Biochemist: What are we starting from? The target is maize chloroplast protein BUNDLE SHEATH DEFECTIVE 2, possibly just one domain of it.

Target sequence: ATENDQSAKKHQKVKSILCQDCEGNGAIVCTKCEGNGVNSVDYFEGRFKAGSLCWLCRGKREILCGNCNGAGFLGGFLSTFDETAQ

Starting minibinder: SDEDKILDILTDMGRVAITLKGKNKEILLESKKDELMEIVKDDPELKEKLLKYMEELIRLVGGDPTLIKIYNEIKN

A model of the two together, with the target as the first chain:
């Protein structure tokens, strides 16, 4: 057996449920400012102006990944530490 | 101002539409519709502005069906 050799089966199996949308980060680059943190154009009749904080991410440059809800992985029914491959 | 309030609600709706899926998205968007309706119920000019902003929001998020449904409900 080579439990340690395999770096624990948990380690192997966890990689197979990595969230594809955020690649494990739990957040994706903001789709409106593309990481700049500011609007590239005016929105809503100028209520949000180009160069001002991005209306979507409010300057954070990333938004929560809705596919994994911030977890960075999928298949997480109560299974964060169930570790059995499912 | 009331315009600021509706834009705050609308940008939250845009975040919901982009980040959430399924029933949770629909429930949250319907709750925000109720807030918008209360704000504009006695102000037809504000309602027209809300509808204009919603058209832009829907385009920005890529035609979310729930937002389109809500838009039509407010318009009627």
């Amino acid at each position: 057996a080579t439990e340690n050799d395999q770096s624990a089966k948990k380690h192997q199996k966890v990689k197979s449920i990595l969230c594809q949308d955020c690649e494990g980060n739990g957040a994706i680059v903001c789709t409106k400012c593309e990481g700049n943190g500011v609007n590239s154009v005016d929105y809503f009749e100028g209520r949000f102006k180009a160069g001002s904080l991005c209306w979507l991410c409010r300057g954070k440059r990333e938004i929560l990944c809705g596919n994994c809800n911030g977890a960075g992985f999928l298949g997480g029914f109560l299974s964060t530490f169930d570790e059995t491959a499912q | 101002s009331d315009e600021d309030k509706i834009l705050d609600i609308l940008t939250d709706m845009g975040r919901v539409a982009i980040t959430l899926k399924g029933k949770n998205k629909e429930i949250l968007l319907e709750s925000k519709k109720d807030e918008l309706m209360e704000i504009v119920k006695d102000d037809p000019e504000l309602k027209e502005k809300l509808l204009k902003y919603m058209e832009e929001l829907i385009r920005l998020v890529g035609g979310d069906p729930t937002l389109i449904k809500i838009y039509n409900e407010i318009k009627n």

Structural biologist: Every structure and binding outcome here is a prediction, not a measurement. The 76-residue binder meets the target with two helices. On helix 1, Glu3 and Asp4 form salt bridges with target Arg47, and Asp8 and Asp12 with target Arg58. Binder Leu7, Thr11, Arg15, Ile18 and Thr19 follow a nonpolar stretch of the target: Phe44, Phe48, Trp55, Leu56 and Ile63. On helix 3, Tyr53, Glu56, Leu57 and Leu60 gather around target Phe44, while binder Lys49 pairs with target Glu45.

Biochemist: Call the best design so far the template, with each trial making swaps in that binder. What do I18W and Y53N do?

Structural biologist: They make a poorer predicted binder, so the template stays. Binder Ile18 rests on target Leu56, and Tyr53 on target Phe44 and Glu45. The variant cannot be placed reliably. Asparagine may cover the phenylalanine poorly, or tryptophan may fit awkwardly, but both are inferences.

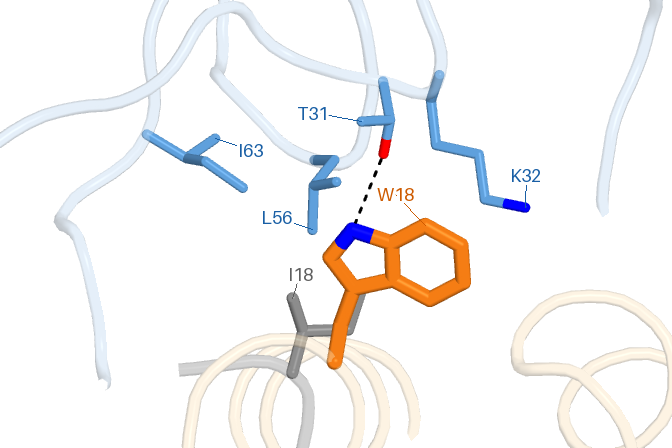
I18W near target Thr31, Lys32, Leu56 and Ile63, with the old side chain gray, the new one orange and target residues blue. Only one of the repeated predictions is pictured each time, with dashes for its possible hydrogen bonds; the text counts only contacts that most of the models share.

Biochemist: How about L20Q, E30M and K41R?

Structural biologist: That scores slightly above the template and replaces it. Binder Leu20, in a loop, has no lasting contact, whereas Gln20 lies against target Gly66. Binder Glu3 also settles against target Arg47. Positions 30 and 41 stay off the interface, making Gln20 a plausible but unproven contributor.

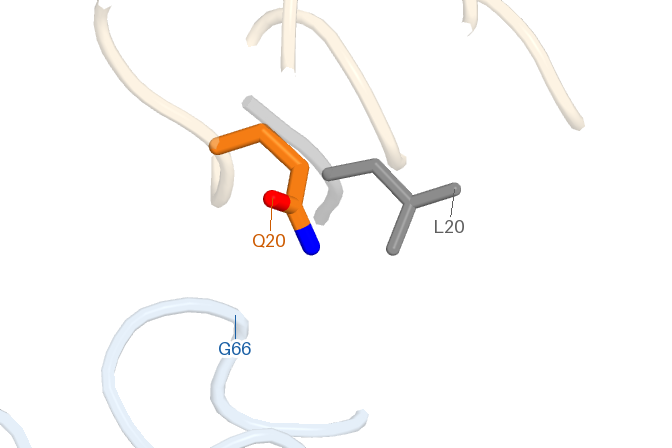
L20Q beside target Gly66.

Biochemist: And T11V, A17V and E35M?

Structural biologist: They score about level, and are not kept. Binder Val11 preserves threonine's packing against target Phe48 and Trp55, but cannot make its hydrogen bond to target Arg58. The other two sites make no regular contact. Nearby, binder Ile18 trades target Leu56 for Ile63, and binder Arg15 moves off target Leu56 and Arg58.

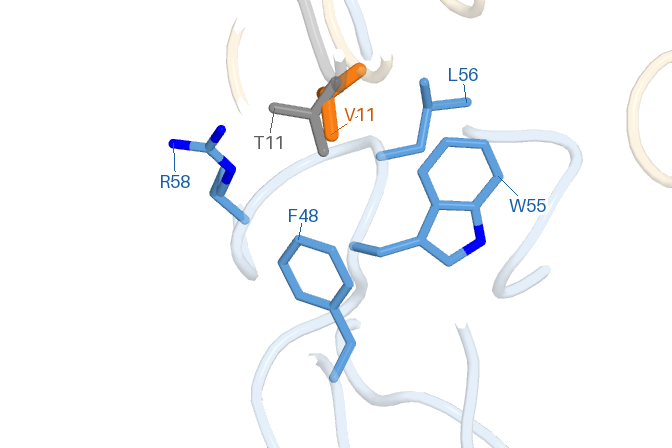
T11V among target Phe48, Trp55, Leu56 and Arg58.

Biochemist: What does K52N do alone?

Structural biologist: Predicted binding is essentially unchanged, and the template stands. Both lysine and asparagine only graze target Glu45 here, so there may be little to lose. A new backbone hydrogen bond between binder Thr19 and target Asn67 brings no evident advantage.

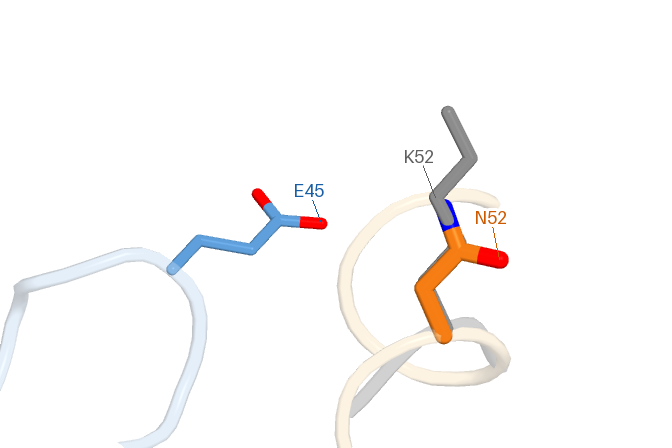
K52N next to target Glu45.

Biochemist: What happens with L7T and Y53V?

Structural biologist: The pair roughly ties with the template and is set aside. Both smaller side chains still touch target Phe44, though position 7 loses target Phe48 and position 53 loses target Glu45. The binder shifts, and its Asp8 takes over from Glu3 and Asp4 in pairing with target Arg47, perhaps compensating.

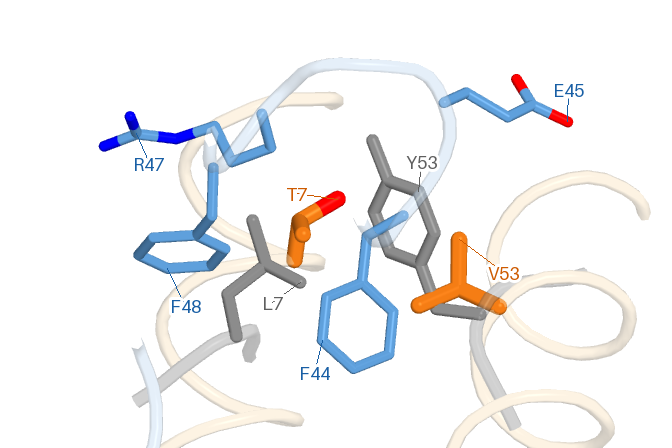
L7T and Y53V with target Phe44, Glu45, Arg47 and Phe48.

Biochemist: Suppose the swaps are I18Y, Q20Y and K52R?

Structural biologist: That is a comparable predicted binder, so the template holds. Binder Tyr18 keeps the contact with target Leu56 and adds packing and a hydrogen bond with target Lys32. Position 20 moves from target Gly66 to Leu64, and binder Arg52 forms a salt bridge with target Glu45. Binder Thr11 loses its bond to target Arg58. Extra contacts need not add up to a gain.

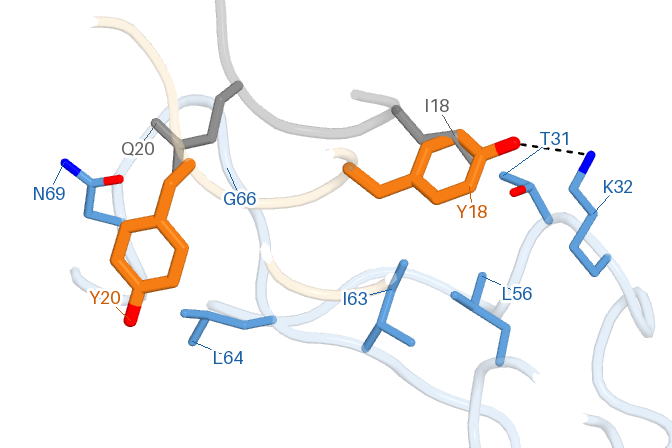
I18Y and Q20Y near target Lys32, Leu56, Leu64 and Gly66.

Biochemist: What about E3Y with Q20D?

Structural biologist: It scores about the same, and neither swap is retained. Binder Tyr3 still leans on target Arg47, but the salt bridges from positions 3 and 4 disappear. Binder Asp20 leaves target Gly66 and only brushes Asn69. New contacts may offset this: binder Lys49 pairs with target Glu45, and binder Lys21 meets target Gly66.

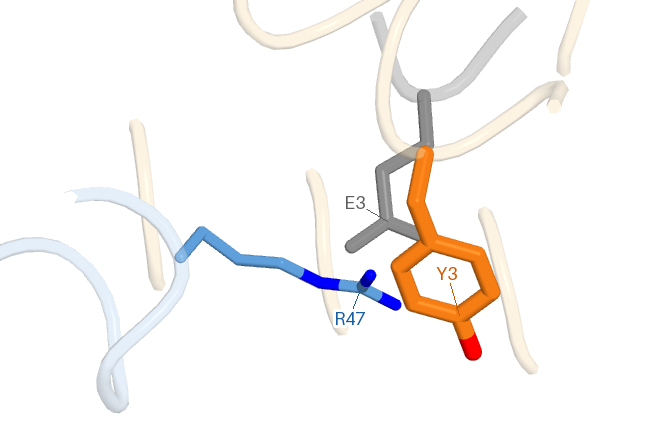
E3Y beside target Arg47.

Biochemist: How do T19N and E56V fare?

Structural biologist: They are predicted to destabilize the complex, and are dropped. In the template, Thr19 sits against target Ile63, while Glu56 touches target Phe44 and hydrogen bonds to its backbone. The variant has no trustworthy placement, so the cause is unclear. Asparagine, lacking threonine's methyl group, might suit the isoleucine less well.

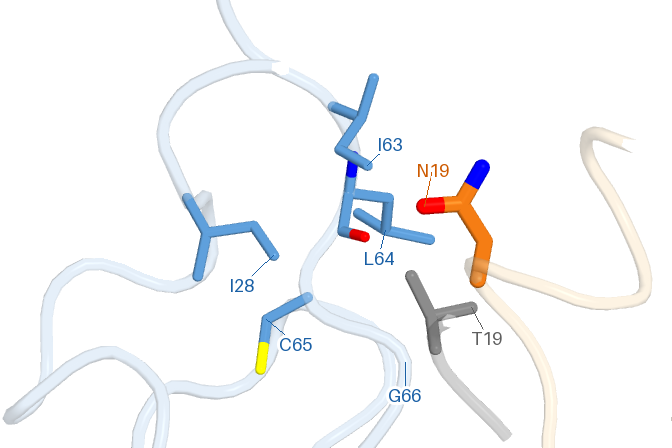
T19N with target Ile28, Ile63, Leu64, Cys65 and Gly66.

Biochemist: And R15Q by itself?

Structural biologist: This is a better predicted binder and becomes the template. Binder Arg15 lies against target Leu56 and Ile63 and hydrogen bonds to the Leu56 backbone, but puts its positive charge near target Arg58. Neutral glutamine keeps those contacts, so relief of repulsion is a likely explanation. Binder Thr11 also rearranges: its hydrogen bond moves from target Arg58 to the Trp55 backbone, and its packing from target Phe48 and Trp55 to Leu56 and Arg58.

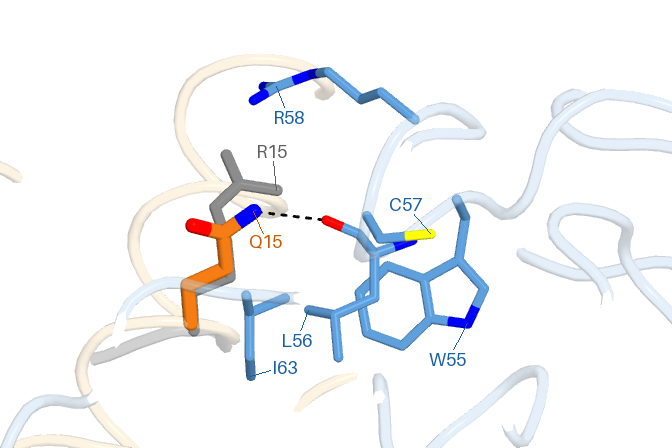
R15Q among target Trp55, Leu56, Arg58 and Ile63.

Biochemist: What comes of K49L, K52R and V61N?

Structural biologist: Together they are predicted to stabilize the complex, and all three carry forward. Binder Lys52 has a salt bridge to target Glu45 in this template, and arginine keeps it while adding packing. Binder Leu49 just skims that glutamate, position 61 has no consistent partner, and Thr11 regains packing against target Trp55. No single swap can take the credit.

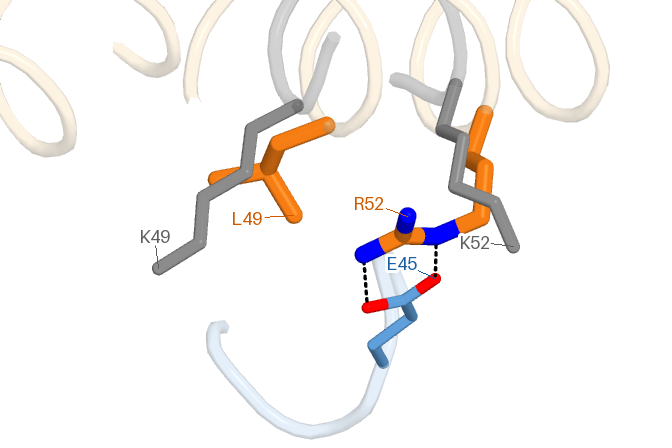
K52R and K49L around target Glu45.

Biochemist: What does T11V do on this template, alongside K69R?

Structural biologist: The pair scores below it and is discarded. Valine still touches target Trp55 and Leu56, but has no hydroxyl for the Trp55 backbone and loses contact with target Arg58. Binder Asp12 also loses its salt bridge to that arginine. Position 69 is off the interface, so suspicion falls on Val11.

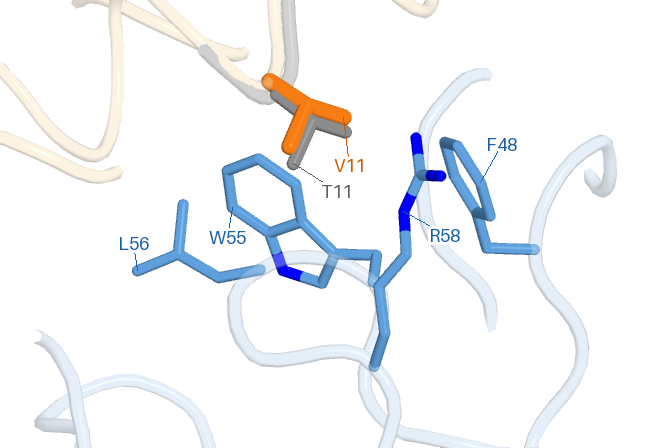
T11V beside target Phe48, Trp55, Leu56 and Arg58.

Biochemist: And T11V with D42N?

Structural biologist: Again a poorer predicted binder, leaving the template in place. Binder position 42 does not engage the target in either form. The same hydrogen bond and salt bridge vanish, though binder Thr19 gains a contact with target Ile28. The repeat suggests that threonine's hydroxyl matters now that it reaches the target backbone, which it does not in the earlier, neutral T11V trial.

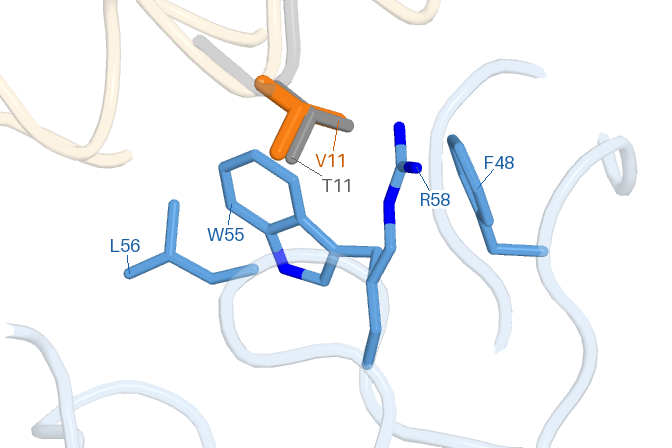
T11V with target Trp55, Leu56, Arg58 and Phe48.

Biochemist: What about A17V alone?

Structural biologist: It makes no appreciable predicted difference and is not adopted. Neither side chain holds a contact with the target. Binder Arg52 loses its packing against target Glu45, apparently at little cost.

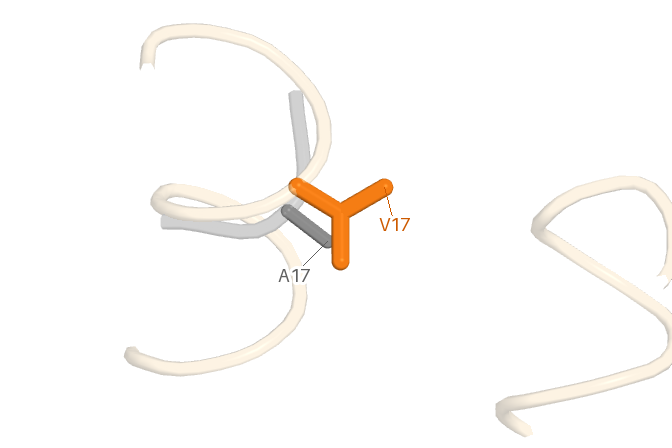
A17V, with no target residue near enough to draw.

Biochemist: How does the combination T11V, A17V and I27R do?

Structural biologist: It scores slightly below the template, which stays. Binder Val11 again lacks the bond to target Trp55, and Asp12 again lets go of target Arg58. Positions 17 and 27 remain out of contact. Gains elsewhere may soften the loss: binder Ile18 and Lys21 reach target Ile28 and Asp21 respectively, and binder Asn61 hydrogen bonds to target Lys32.

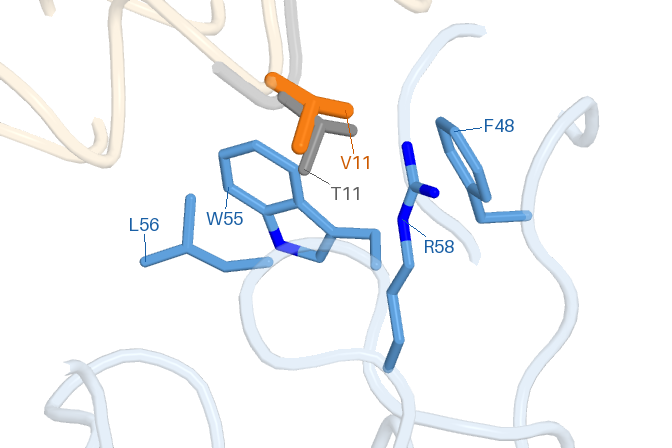
T11V near target Phe48, Trp55, Leu56 and Arg58.

Biochemist: What is the effect of L7D and L57W?

Structural biologist: They are predicted to destabilize the complex severely, and neither is kept. Binder Leu7 nestles among target Phe44, Arg47 and Phe48; aspartate gains a salt bridge to Arg47 but gives up Phe44, and binder Asp4 loses its own bridge. Binder Leu57 spans target Phe44 and Trp55, whereas tryptophan reaches only Phe44. A charge beside aromatic rings, excess bulk, or both could be responsible.

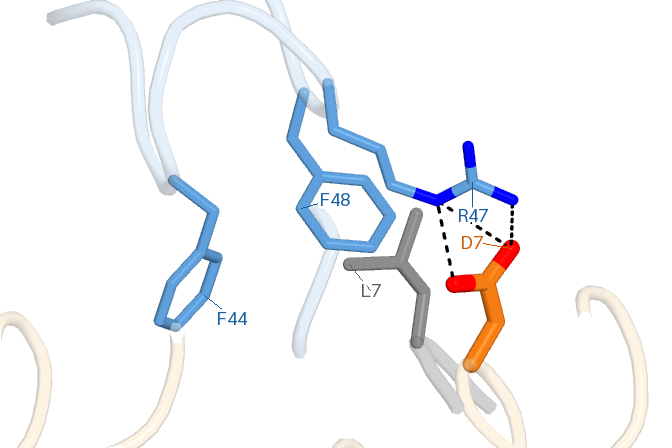
L7D among target Phe44, Arg47 and Phe48.

Biochemist: And Q20R with E56I?

Structural biologist: That scores above the template and takes its place. Binder Gln20 by now hardly reaches target Gly66, while the longer arginine lies against it and hydrogen bonds to its backbone and to target Asn69. Binder Ile56 offers target Phe44 a nonpolar surface, giving up glutamate's backbone hydrogen bond and its contact with target Tyr43. Either swap could drive the gain, but that bond looks dispensable here.

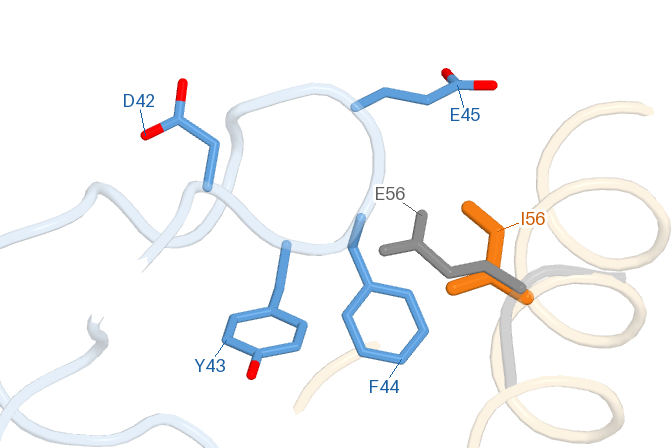
E56I near target Asp42, Tyr43, Phe44 and Glu45.

Biochemist: What do L10W, R52A and L57F give?

Structural biologist: A far poorer predicted binder, so the template is unchanged. Binder Leu10 sits at the fringe of target Phe44 and Trp55, Leu57 presses against both, and Arg52 pairs with target Glu45. The variant's position is too uncertain to read contacts from. Alanine cannot form the salt bridge, and two larger rings may crowd the aromatic patch.

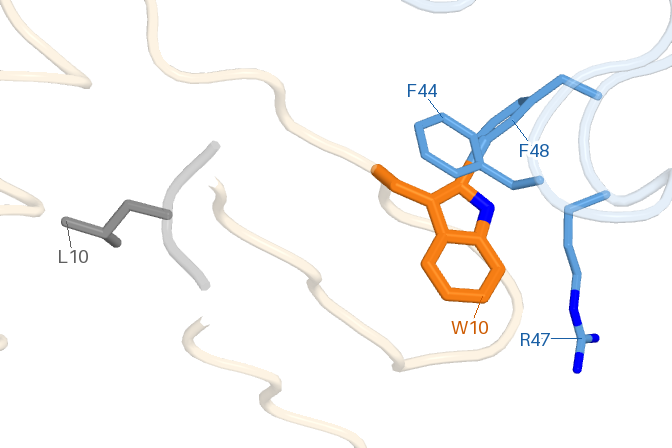
L10W near target Phe44, Arg47 and Phe48, with the old binder laid onto the new pose.

Biochemist: How about D12S and G14F?

Structural biologist: They score far below the template and are rejected. Serine loses binder Asp12's salt bridge to target Arg58. Binder Gly14 scarcely meets target Leu56, whereas phenylalanine contacts target Lys32, Trp55 and Leu56. Yet binder Asp8 loses its bonds to target Arg58, and Thr11 its hydrogen bond to target Trp55. The ring may disturb this polar network, the missing charge may weaken it, or both.

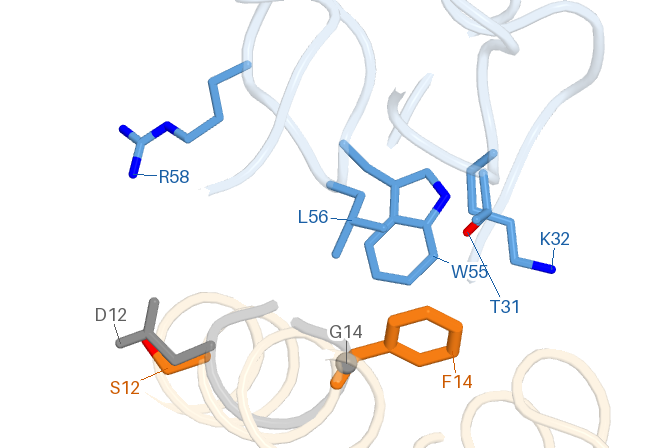
G14F and D12S with target Lys32, Trp55, Leu56 and Arg58.

Biochemist: Which design comes out best overall?

Structural biologist: The one carrying R15Q, L20R, E30M, K41R, K49L, K52R, E56I and V61N. It is a far better predicted binder than the start, with moderate confidence in its modelled interface.

Final sequence: SDEDKILDILTDMGQVAITRKGKNKEILLMSKKDELMEIVRDDPELKELLLRYMEILIRLNGGDPTLIKIYNEIKN

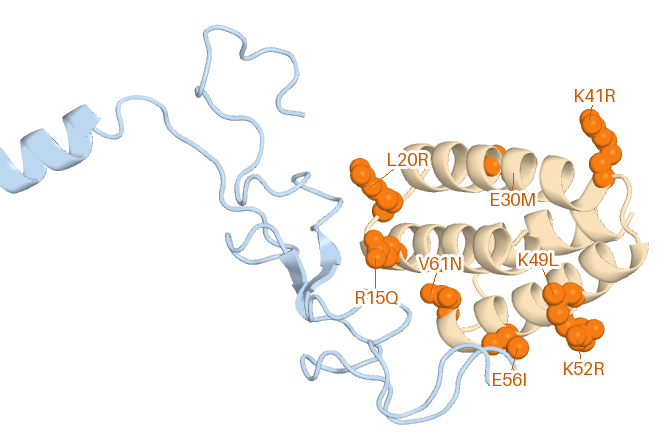
The whole final complex, with the target pale blue, the binder pale orange and side chains that differ from the start as orange spheres.

Biochemist: So what does this target want from a binder?

Structural biologist: The predictions favor nonpolar cover for target Phe44 from binder Leu7, Tyr53, Ile56, Leu57 and Leu60, the last two also covering target Trp55. Complementary charges flank that patch: binder Asp8 and Asp12 for target Arg58, Arg52 for target Glu45, and the seemingly more replaceable Glu3 and Asp4 for target Arg47.

They also favor hydrogen bonds to the target backbone, from binder Thr11, Gln15 and Arg20 to target Trp55, Leu56 and Gly66 respectively, with binder Thr19 resting on target Ile63. Neutral glutamine at 15 has the cleanest support, since that swap helps on its own.

They argue against a positive charge beside target Arg58, and against removing binder Thr11's hydroxyl once it bonds to the backbone. More tentatively, because these swaps come in groups, they disfavor a charge at binder position 7, losing the acid at 12, asparagine at 19 or 53, and large aromatic rings at 10, 14 or 57.